# Reshaping an antibody Fv against a Flavobacterium plasmid stabilization protein

The target is a plasmid stabilization protein from Flavobacterium: MAARRIVWTVSAKLQLKAIFEYFNFRNKSKSYSLKLNRLIQTELKIVLQQPNIGKKTNSINVRGLLIENYYIFYEINETHIIILSVWDTRQDPKRLDF

The starting Fv, numbered sequentially along each of its heavy and light chains: VH: QVQLVQSGAEVKKPGSSVKVSCKASGGTFSYSPVSWVRQAPGQGLEWMGWILPKLDQTNYAQKFQGRVIITADESSNTAYMELNSLKSEDTAVYYCAKSPGIMLDDDDDDDDDDEEIWGQGTMVTVSS VL: DIVLTQTPLSLPVSLGDQASISCRSSQSLLDSDGDNYLHWYLQKPGQSPKLLIYKASNRASGVPDRFSGSGSGTDFTLKISRVEAEDLGVYFCSQTKQPQNMTFGAGTKLELK

Folding the sequences together gives this model.
């Protein structure tokens, strides 16, 4: 049985939606948010086939995938790819506490 | 269609506080920043700050830091702006505005927020 | 702060005229993504502002094609090819190049002669 499933934590969903709303505010348009979401969905399909494509982290089962200016951190187990958080690489790390 | 309905006009004395409400009707604030902007009589527009209601996360313009408190109540679809230590130069119309939003639910709903929407404005008069 | 300077402050017109409004920024509004974060609003008498143009040249939903925006960097222009009565009011430029410090121009009043 090959297929893992993608599951988003509540925190990761909220982080992504906040990113989209920030861009919608700044751009006065949802066009980039829609593009970014499409790109994320495409990359996550690749992660399902190649779970170790993301950059290694301090946790052996957690990887970071860079998409545009964002790291998507995910955990790999036997049945799931769990999206843990979405991190803006341009943000001050002191404002975010993982 | 979503509309933003603000609380009624207020007359305040210097040194007091005002709290203006902004309620989403026909929709929701969730996942959309709500901004507050004011306009003194005969003057231009001045951005005060915004809130992400779902995250209760705020950003205030430096001029208002320490005097303004922006909050939201998701259960009532209402955002609030409180301005403290009022002065006569705070006499203005106060607007809320909602950014375009993306619904990422499985809803095949086409009534998403394609455009920025403003409330009708709330006149706050500060006089001694 | 990014200062936006609009000219003229008052623009008297007859219906059917062309109109042109300038917004000049104290800092470049062109971002590394190649976009200009300059927007235009119309505030009709007794109404709240409404977005017309975003990112210099993109018309917002429902905005007639007689409105056009142009410019880059520090110099921007809003043009109305044929003024109608519903176009009267005050036009503001604004910027989100610094989205934590959004600012507005002082406004240009479009009014009948």
């Amino acid at each position: 049985m090959a297929a893992r499933r993608i599951v988003w934590t509540v925190s990761a969903k909220l982080q992504l939606k906040a990113i989209f709303e920030y861009f919608n505010f700044r751009n006065k348009s949802k066009s980039y948010s829609l593009k970014l979401n499409r790109l994320i969905q495409t990359e996550l399909k690749i992660v399902l086939q190649q779970p170790n494509i993301g950059k290694k982290t301090n946790s052996i089962n957690v990887r970071g995938l860079l998409i545009e200016n964002y790291y998507i951190f995910y955990e790999i187990n036997e049945t799931h790819i769990i999206i843990l958080s979405v991190w803006d690489t341009r943000q001050d790390p002191k404002r975010l506490d993982f | 269609q979503v509309q933003l309905v603000q609380s009624g006009a207020e007359v305040k004395k210097p040194g007091s506080s005002v709290k203006v409400s902004c309620k989403a009707s026909g929709g929701t604030f969730s996942y959309s920043p709500v901004s507050w902007v004011r306009q003194a009589p005969g003057q231009g527009l001045e951005w005060m700050g915004w809130i992400l209601p779902k995250l209760d996360q705020t950003n205030y313009a430096q001029k208002f830091q320490g005097r303004v408190i922006i909050t939201a109540d998701e259960s009532s679809n209402t955002a609030y702006m409180e301005l403290n230590s009022l002065k006569s130069e705070d006499t203005a119309v106060y607007y809320c505005a909602k950014s375009p939003g993306i619904m990422l639910d499985d809803d095949d709903d086409d009534d998403d927020d394609d455009e920025e929407i403003w409330g009708q404005g709330t006149m706050v008069t500060v006089s001694s | 702060d990014i200062v936006l300077t609009q000219t003229p402050l008052s623009l008297p017109v007859s219906l059917g005229d062309q109109a042109s409004i300038s917004c000049r920024s104290s800092q470049s509004l062109l971002d590394s993504d190649g976009d200009n974060y300059l927007h235009w609003y119309l505030q009709k008498p007794g109404q709240s502002p409404k977005l017309l143009i975003y990112k210099a040249s993109n018309r917002a939903s429902g905005v007639p094609d007689r409105f056009s925006g142009s410019g880059s960097g520090t110099d921007f222009t809003l043009k109305i090819s044929r003024v109608e009565a519903e176009d009267l009011g005050v036009y503001f430029c604004s910027q989100t190049k610094q989205p934590q410090n959004m600012t507005f121009g002082a406004g240009t009043k479009l009014e009948l002669k």

Every structure and effect described here is a computer prediction, and no binding was measured.

## The light-chain loops and the acidic stretch of CDR-H3

The first step makes heavy D114→E and light D31→E, and predicted binding is essentially unchanged. The starting design has no reliable pose to compare with. In the variant, light E31 forms a salt bridge with target R26, while heavy E114 only grazes target K30. Both changes lengthen a side chain without altering its charge, and neither is kept.

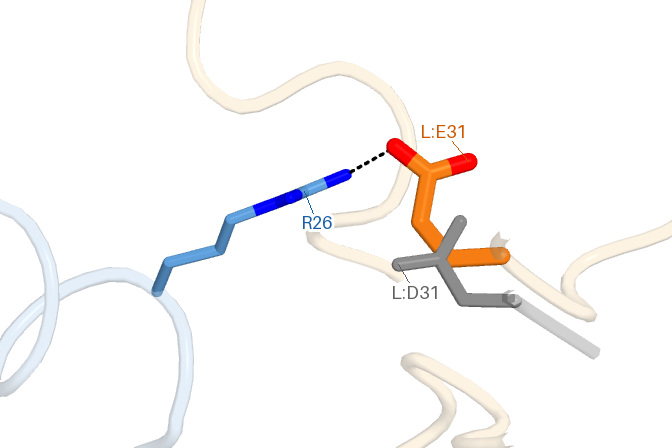
Light D31→E beside target R26, with the old side chain in gray, the new one in orange and the target in blue. These views use one predicted model apiece and draw its polar contacts as dashes; the discussion ignores those that don't recur across predictions.

Heavy D112→E, in CDR-H3, and light H39→Y, in CDR-L1, together lower predicted affinity. Neither this variant nor the starting design docks convincingly, so contacts cannot explain the difference. The starting design stays.

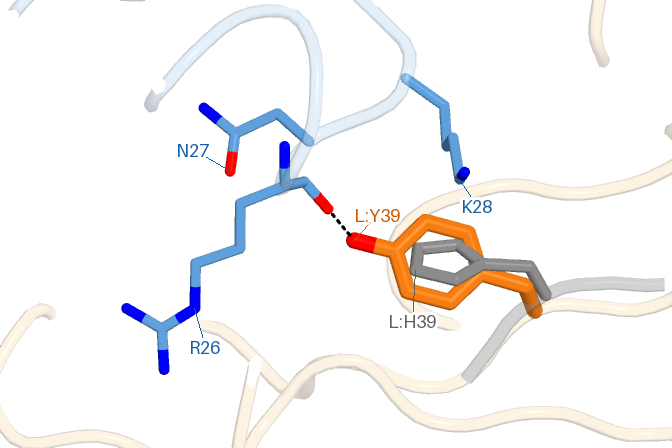
Light H39→Y with target R26, N27 and K28.

Next come heavy Y31→L, in CDR-H1, and light K97→W, in CDR-L3, and predicted binding is improved. A credible pose appears, with heavy L31 brushing target E21 and the backbone of light W97 hydrogen-bonding to target R26. Removing a positive charge near that arginine may help, although the two changes cannot be separated. Both are carried forward in the best design so far.

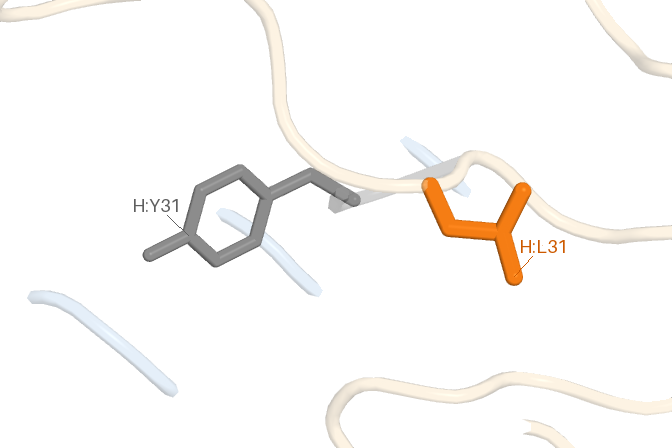
Heavy Y31→L, with the old binder laid onto the new pose and no target residue close enough to draw.

## The helix from target L14 to R26

Heavy L55→I with heavy P100→Q is predicted to be very damaging. Heavy L55 rests against target A18, and heavy P100 lies against target N24 and hydrogen-bonds to it through its backbone. The variant has no dependable pose. Proline restricts the backbone, so replacing it may loosen CDR-H3, but the isoleucine could also contribute. Both changes are dropped.

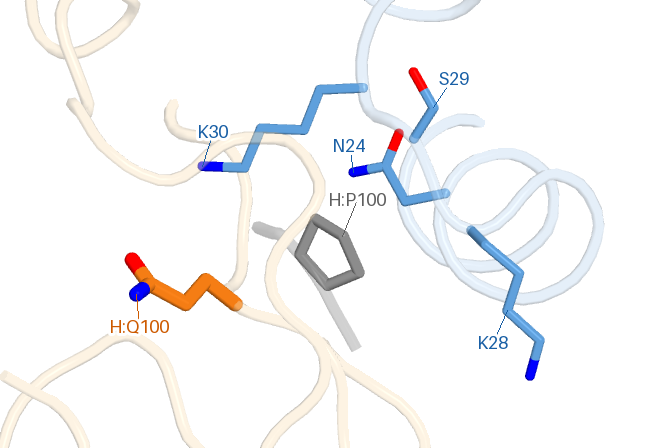
Heavy P100→Q among target N24, K28, S29 and K30.

With heavy L31→E, heavy S32→K and light T96→F, predicted affinity is far lower. The two heavy positions only skim target E21, though a glutamate there could repel it. Light T96 has more to lose, since it sits against target R26 and makes two hydrogen bonds with it, one through its own backbone and one to the arginine's. The pose becomes uncertain, and nothing is kept.

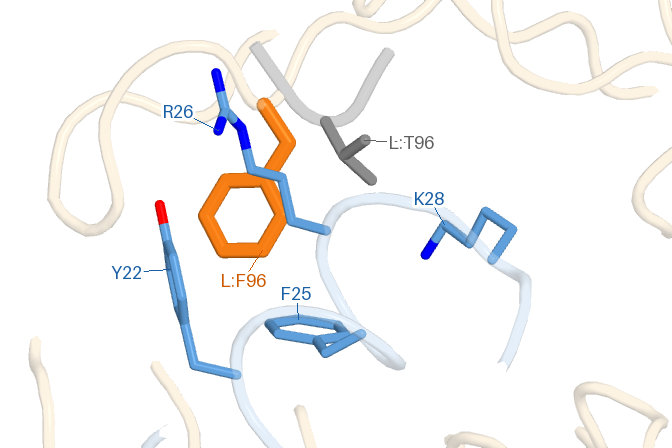
Light T96→F with target Y22, F25, R26 and K28.

The following step pairs light T96→Y with light W97→R, and predicted binding is sharply reduced. Both original residues hydrogen-bond to target R26, and the variant cannot be placed reliably. Tyrosine may be too large for the threonine's position, and the new arginine returns a positive charge to the neighborhood of R26. The pair is discarded.

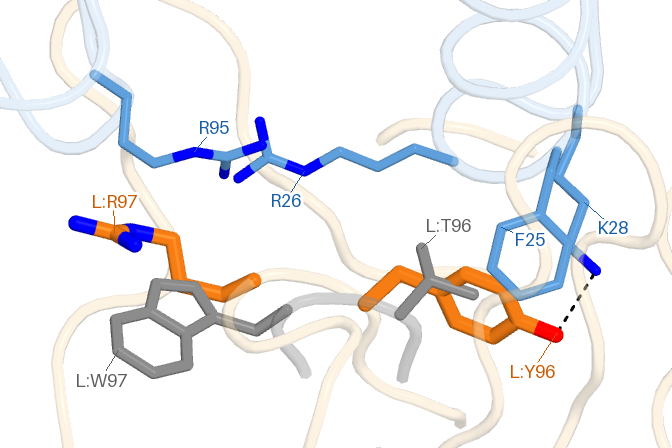
Light T96→Y and W97→R with target F25, R26, K28 and R95.

Combining heavy P33→M, heavy L55→Y and light T96→I also gives much lower predicted affinity. This alters three contact points at once: heavy P33 on target E21 and F25, heavy L55 on target A18, and light T96 on target R26. Isoleucine is branched like threonine but lacks its hydroxyl. With no trustworthy pose, the loss cannot be traced to one change, and all are dropped.

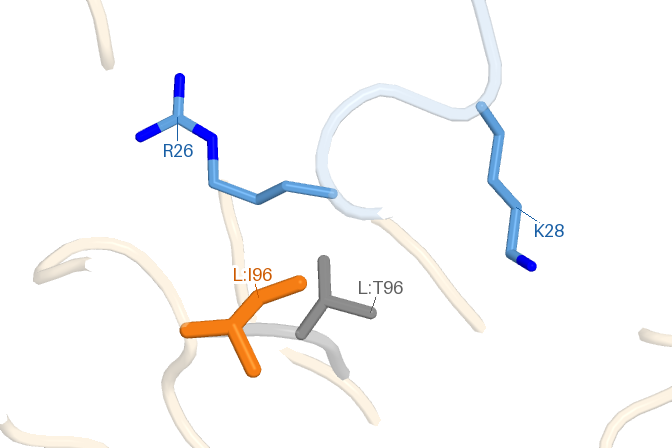
Light T96→I beside target R26 and K28.

Heavy L31→W, P33→R and D112→G together are predicted to be strongly advantageous. Where leucine hardly reached target E21, heavy W31 spreads across target L14, K17, A18 and E21, as suits a broad ring lying on a helix. Heavy R33 keeps the proline's contacts with target E21 and F25 and adds a salt bridge to E21. Heavy position 112 makes no lasting contact before or after.

The neighbors adjust too. Heavy G101 takes over the backbone hydrogen bond to target N24 from heavy P100, heavy I102 moves from target L34 to K17 and E21, and heavy L55 leaves target A18. The added packing and charge pairing plausibly explain the gain, though no change is tested alone. All three enter the best design so far.

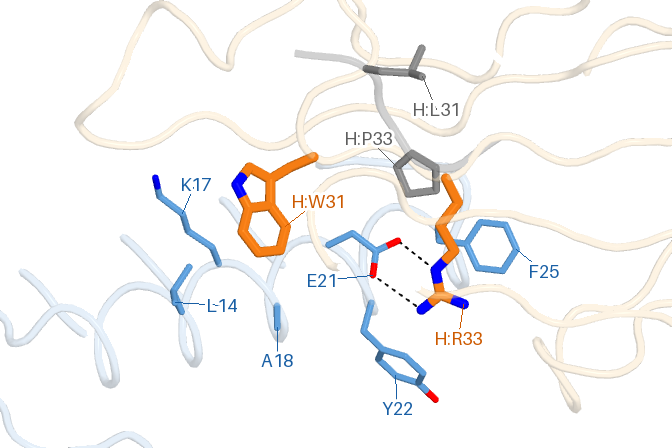
Heavy L31→W and P33→R with target L14, K17, A18, E21, Y22 and F25, the old binder laid onto the new pose.

## Around target F25, K28 and K30

Predicted binding is greatly reduced by heavy L52→V, D109→G and E116→F. Heavy L52 touches target E21, while heavy D109 and E116 form salt bridges with target K17 and K28, respectively. Removing two acids that pair with lysines is a likely reason why no firm pose remains. The changes are not kept.

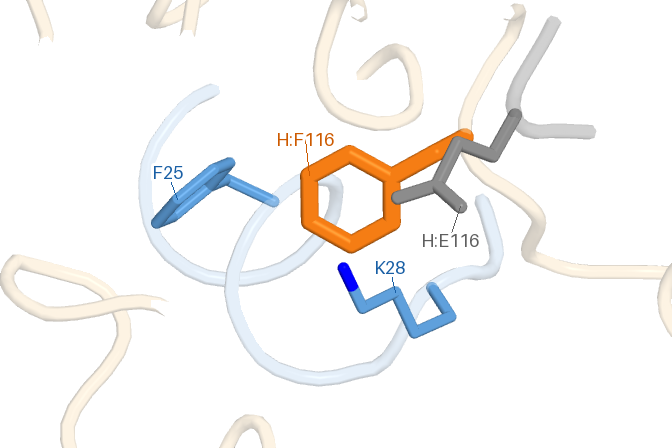
Heavy E116→F with target F25 and K28, the variant laid onto the earlier design's pose.

Light Y54→R with light P99→L is predicted to do serious damage. The framework tyrosine lies against target S29, and the proline against target F25 and R26. The variant has no convincing pose. An arginine may be unwelcome between target K28 and K30, and leucine may change the shape of CDR-L3. Both are set aside.

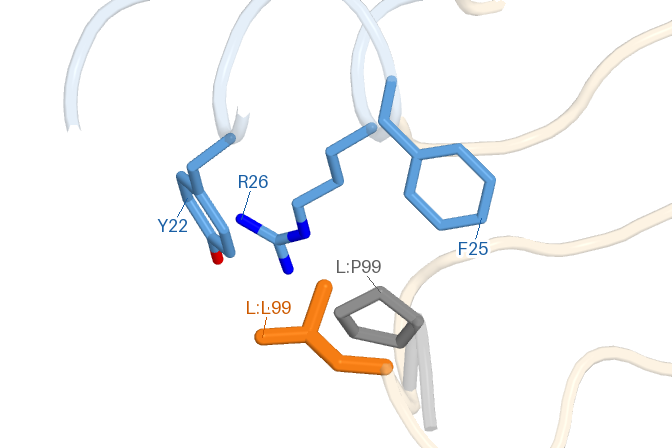
Light P99→L with target Y22, F25 and R26, the variant laid onto the earlier design's pose.

After heavy S99→N, D105→G and D111→E, predicted affinity is lower. Asparagine touches target F25 as serine did, position 105 stays clear of the target, and position 111 loses a faint contact with target K30. Two backbone hydrogen bonds appear elsewhere, but packing against target E21, N24 and K28 thins, which may account for the decline. The best design so far stands.

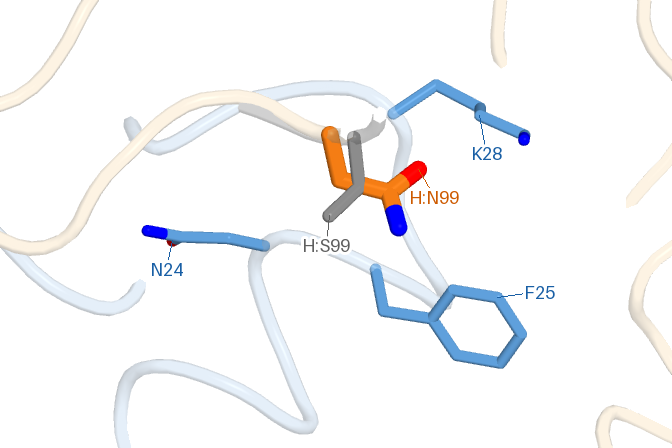
Heavy S99→N with target N24, F25 and K28.

The next step makes heavy D113→Y, light D31→G and light T96→V, and predicted binding is much reduced. Heavy Y113 gains a backbone hydrogen bond to target K30, but neighboring heavy D114 loses its salt bridge there. Light G31 gives up the salt bridge to target R26. Light V96 packs against target F25 and R26 and keeps its own backbone hydrogen bond, but loses the one to the arginine's backbone, which light H39 now makes. The lost charge pairs probably matter, and the variant is dropped.

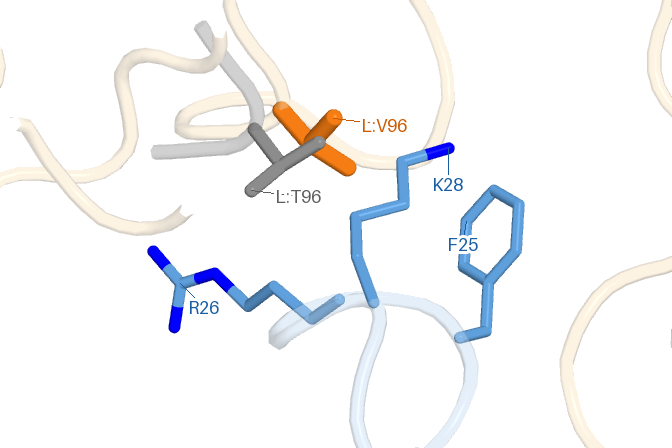
Light T96→V with target F25, R26 and K28.

## The nonpolar stretch of CDR-H3 and the loops beside it

Heavy I102→Q with light T96→G lowers predicted affinity. Heavy I102 packs against target K17, F20 and E21, whereas the polar glutamine only brushes K17, F20 and N24. Light G96 retains a slight touch on target R26 and neither hydrogen bond. Heavy W50, L104 and E116 also lose packing, suggesting a looser interface overall. Neither change is kept.

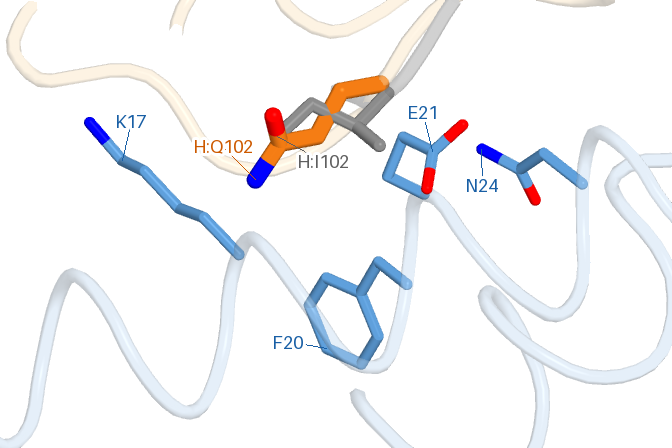
Heavy I102→Q with target K17, F20, E21 and N24.

Heavy P100→D, heavy L104→W and light D31→Q are together predicted to be highly damaging. Heavy D100 hydrogen-bonds to the backbone of target K30 but gives up the proline's contacts with target N24 and S29. Heavy W104 reaches target W8, K13, L16 and K17, leaving F20. Light Q31 still touches target R26 but has no charge for a salt bridge, and packing on target F25 and K28 is lost elsewhere. New contacts at the edge apparently cannot repay these losses, and the changes are discarded.

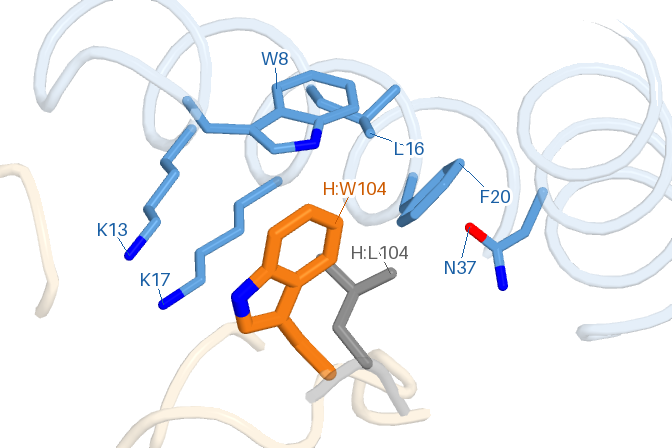
Heavy L104→W among target W8, K13, L16, K17, F20 and N37.

With heavy D106→N and light P99→T, predicted binding is reduced. Heavy position 106 loses its charge and a marginal contact with target K17. Light T99 touches target Y22 and R26, where proline touched F25 and R26, and heavy I102 slips off target E21. Poorer coverage of F25 may contribute. The pair is not carried forward.

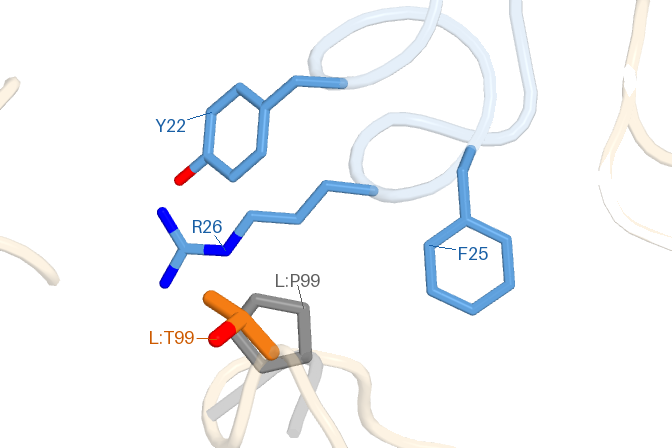
Light P99→T with target Y22, F25 and R26.

Heavy L52→I and M103→D give higher predicted affinity. Isoleucine rests on target E21 just as leucine did, and position 103 has no persistent contact in either form, so their own contacts do not explain the gain. CDR-H3 does rearrange: heavy P100 reaches target K28, heavy I102 trades target K17 and E21 for S33 and L34, and heavy G101 loses its bond to target N24. Both changes join the best design so far.

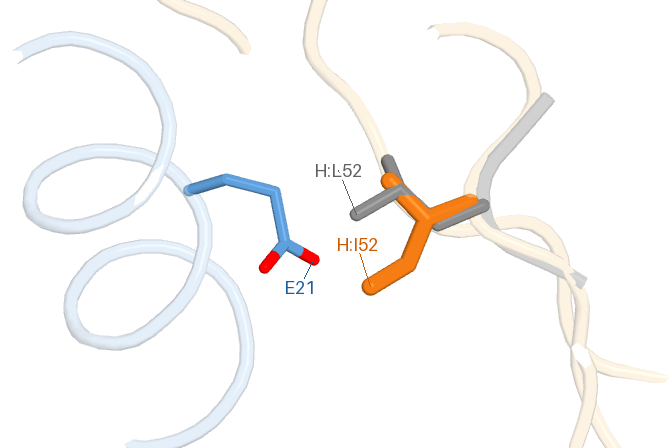
Heavy L52→I beside target E21.

Heavy D110→E with light T96→D is predicted to be damaging. Heavy D110 packs against target K30 and L34 and forms a salt bridge with K30, while the longer glutamate holds no steady contact. Light D96 keeps only its backbone hydrogen bond to target R26, and light W97 loses its own. New contacts from light Y54 and K55 to target N27 seem not to compensate, and the changes are dropped.

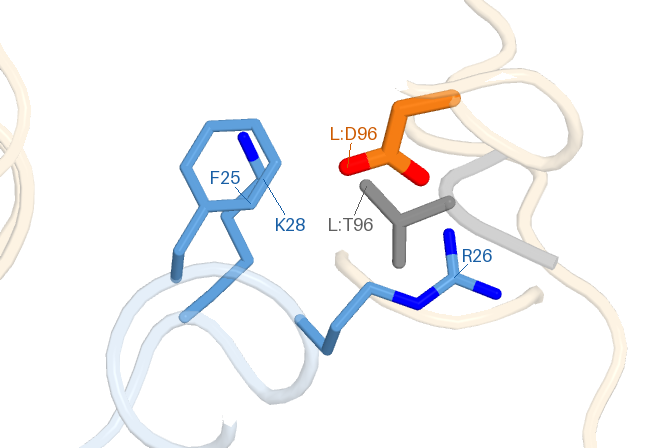
Light T96→D with target F25, R26 and K28.

## The interface as a whole

The best design overall carries heavy Y31→W, P33→R, L52→I, M103→D and D112→G, with light K97→W. It has a confidently modelled interface and far higher predicted affinity than the start.

Its sequence is: VH: QVQLVQSGAEVKKPGSSVKVSCKASGGTFSWSRVSWVRQAPGQGLEWMGWIIPKLDQTNYAQKFQGRVIITADESSNTAYMELNSLKSEDTAVYYCAKSPGIDLDDDDDDDGDDEEIWGQGTMVTVSS VL: DIVLTQTPLSLPVSLGDQASISCRSSQSLLDSDGDNYLHWYLQKPGQSPKLLIYKASNRASGVPDRFSGSGSGTDFTLKISRVEAEDLGVYFCSQTWQPQNMTFGAGTKLELK

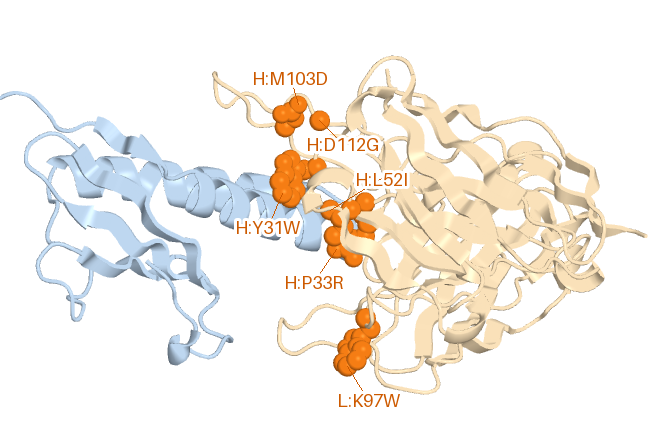
The whole complex, with the target in pale blue, the binder in pale orange and the side chains that differ from the start as orange spheres.

Because every step combines changes, lessons about single positions are inferences. On the target's L14–F25 helix face, the predictions favor a broad aromatic at heavy 31 and an arginine at heavy 33 to pair with target E21. Target F25 is enclosed by heavy R33, W50 and S99 and light P99 and M102. A nonpolar side chain at heavy 102 suits target F20 and L34.

The target's basic residues favor acidic partners: light D31 for R26, heavy E116 for K28, and heavy D110 and D114 for K30. Target R26 also takes hydrogen bonds from light T96 and the backbone of light W97, and every variant that replaces that threonine fares worse.

The predictions argue against removing these salt bridges, adding positive charge near target R26, K28 or K30, and replacing the prolines at heavy 100 and light 99. They favor keeping that close fit while adding packing and a matching charge along the helix.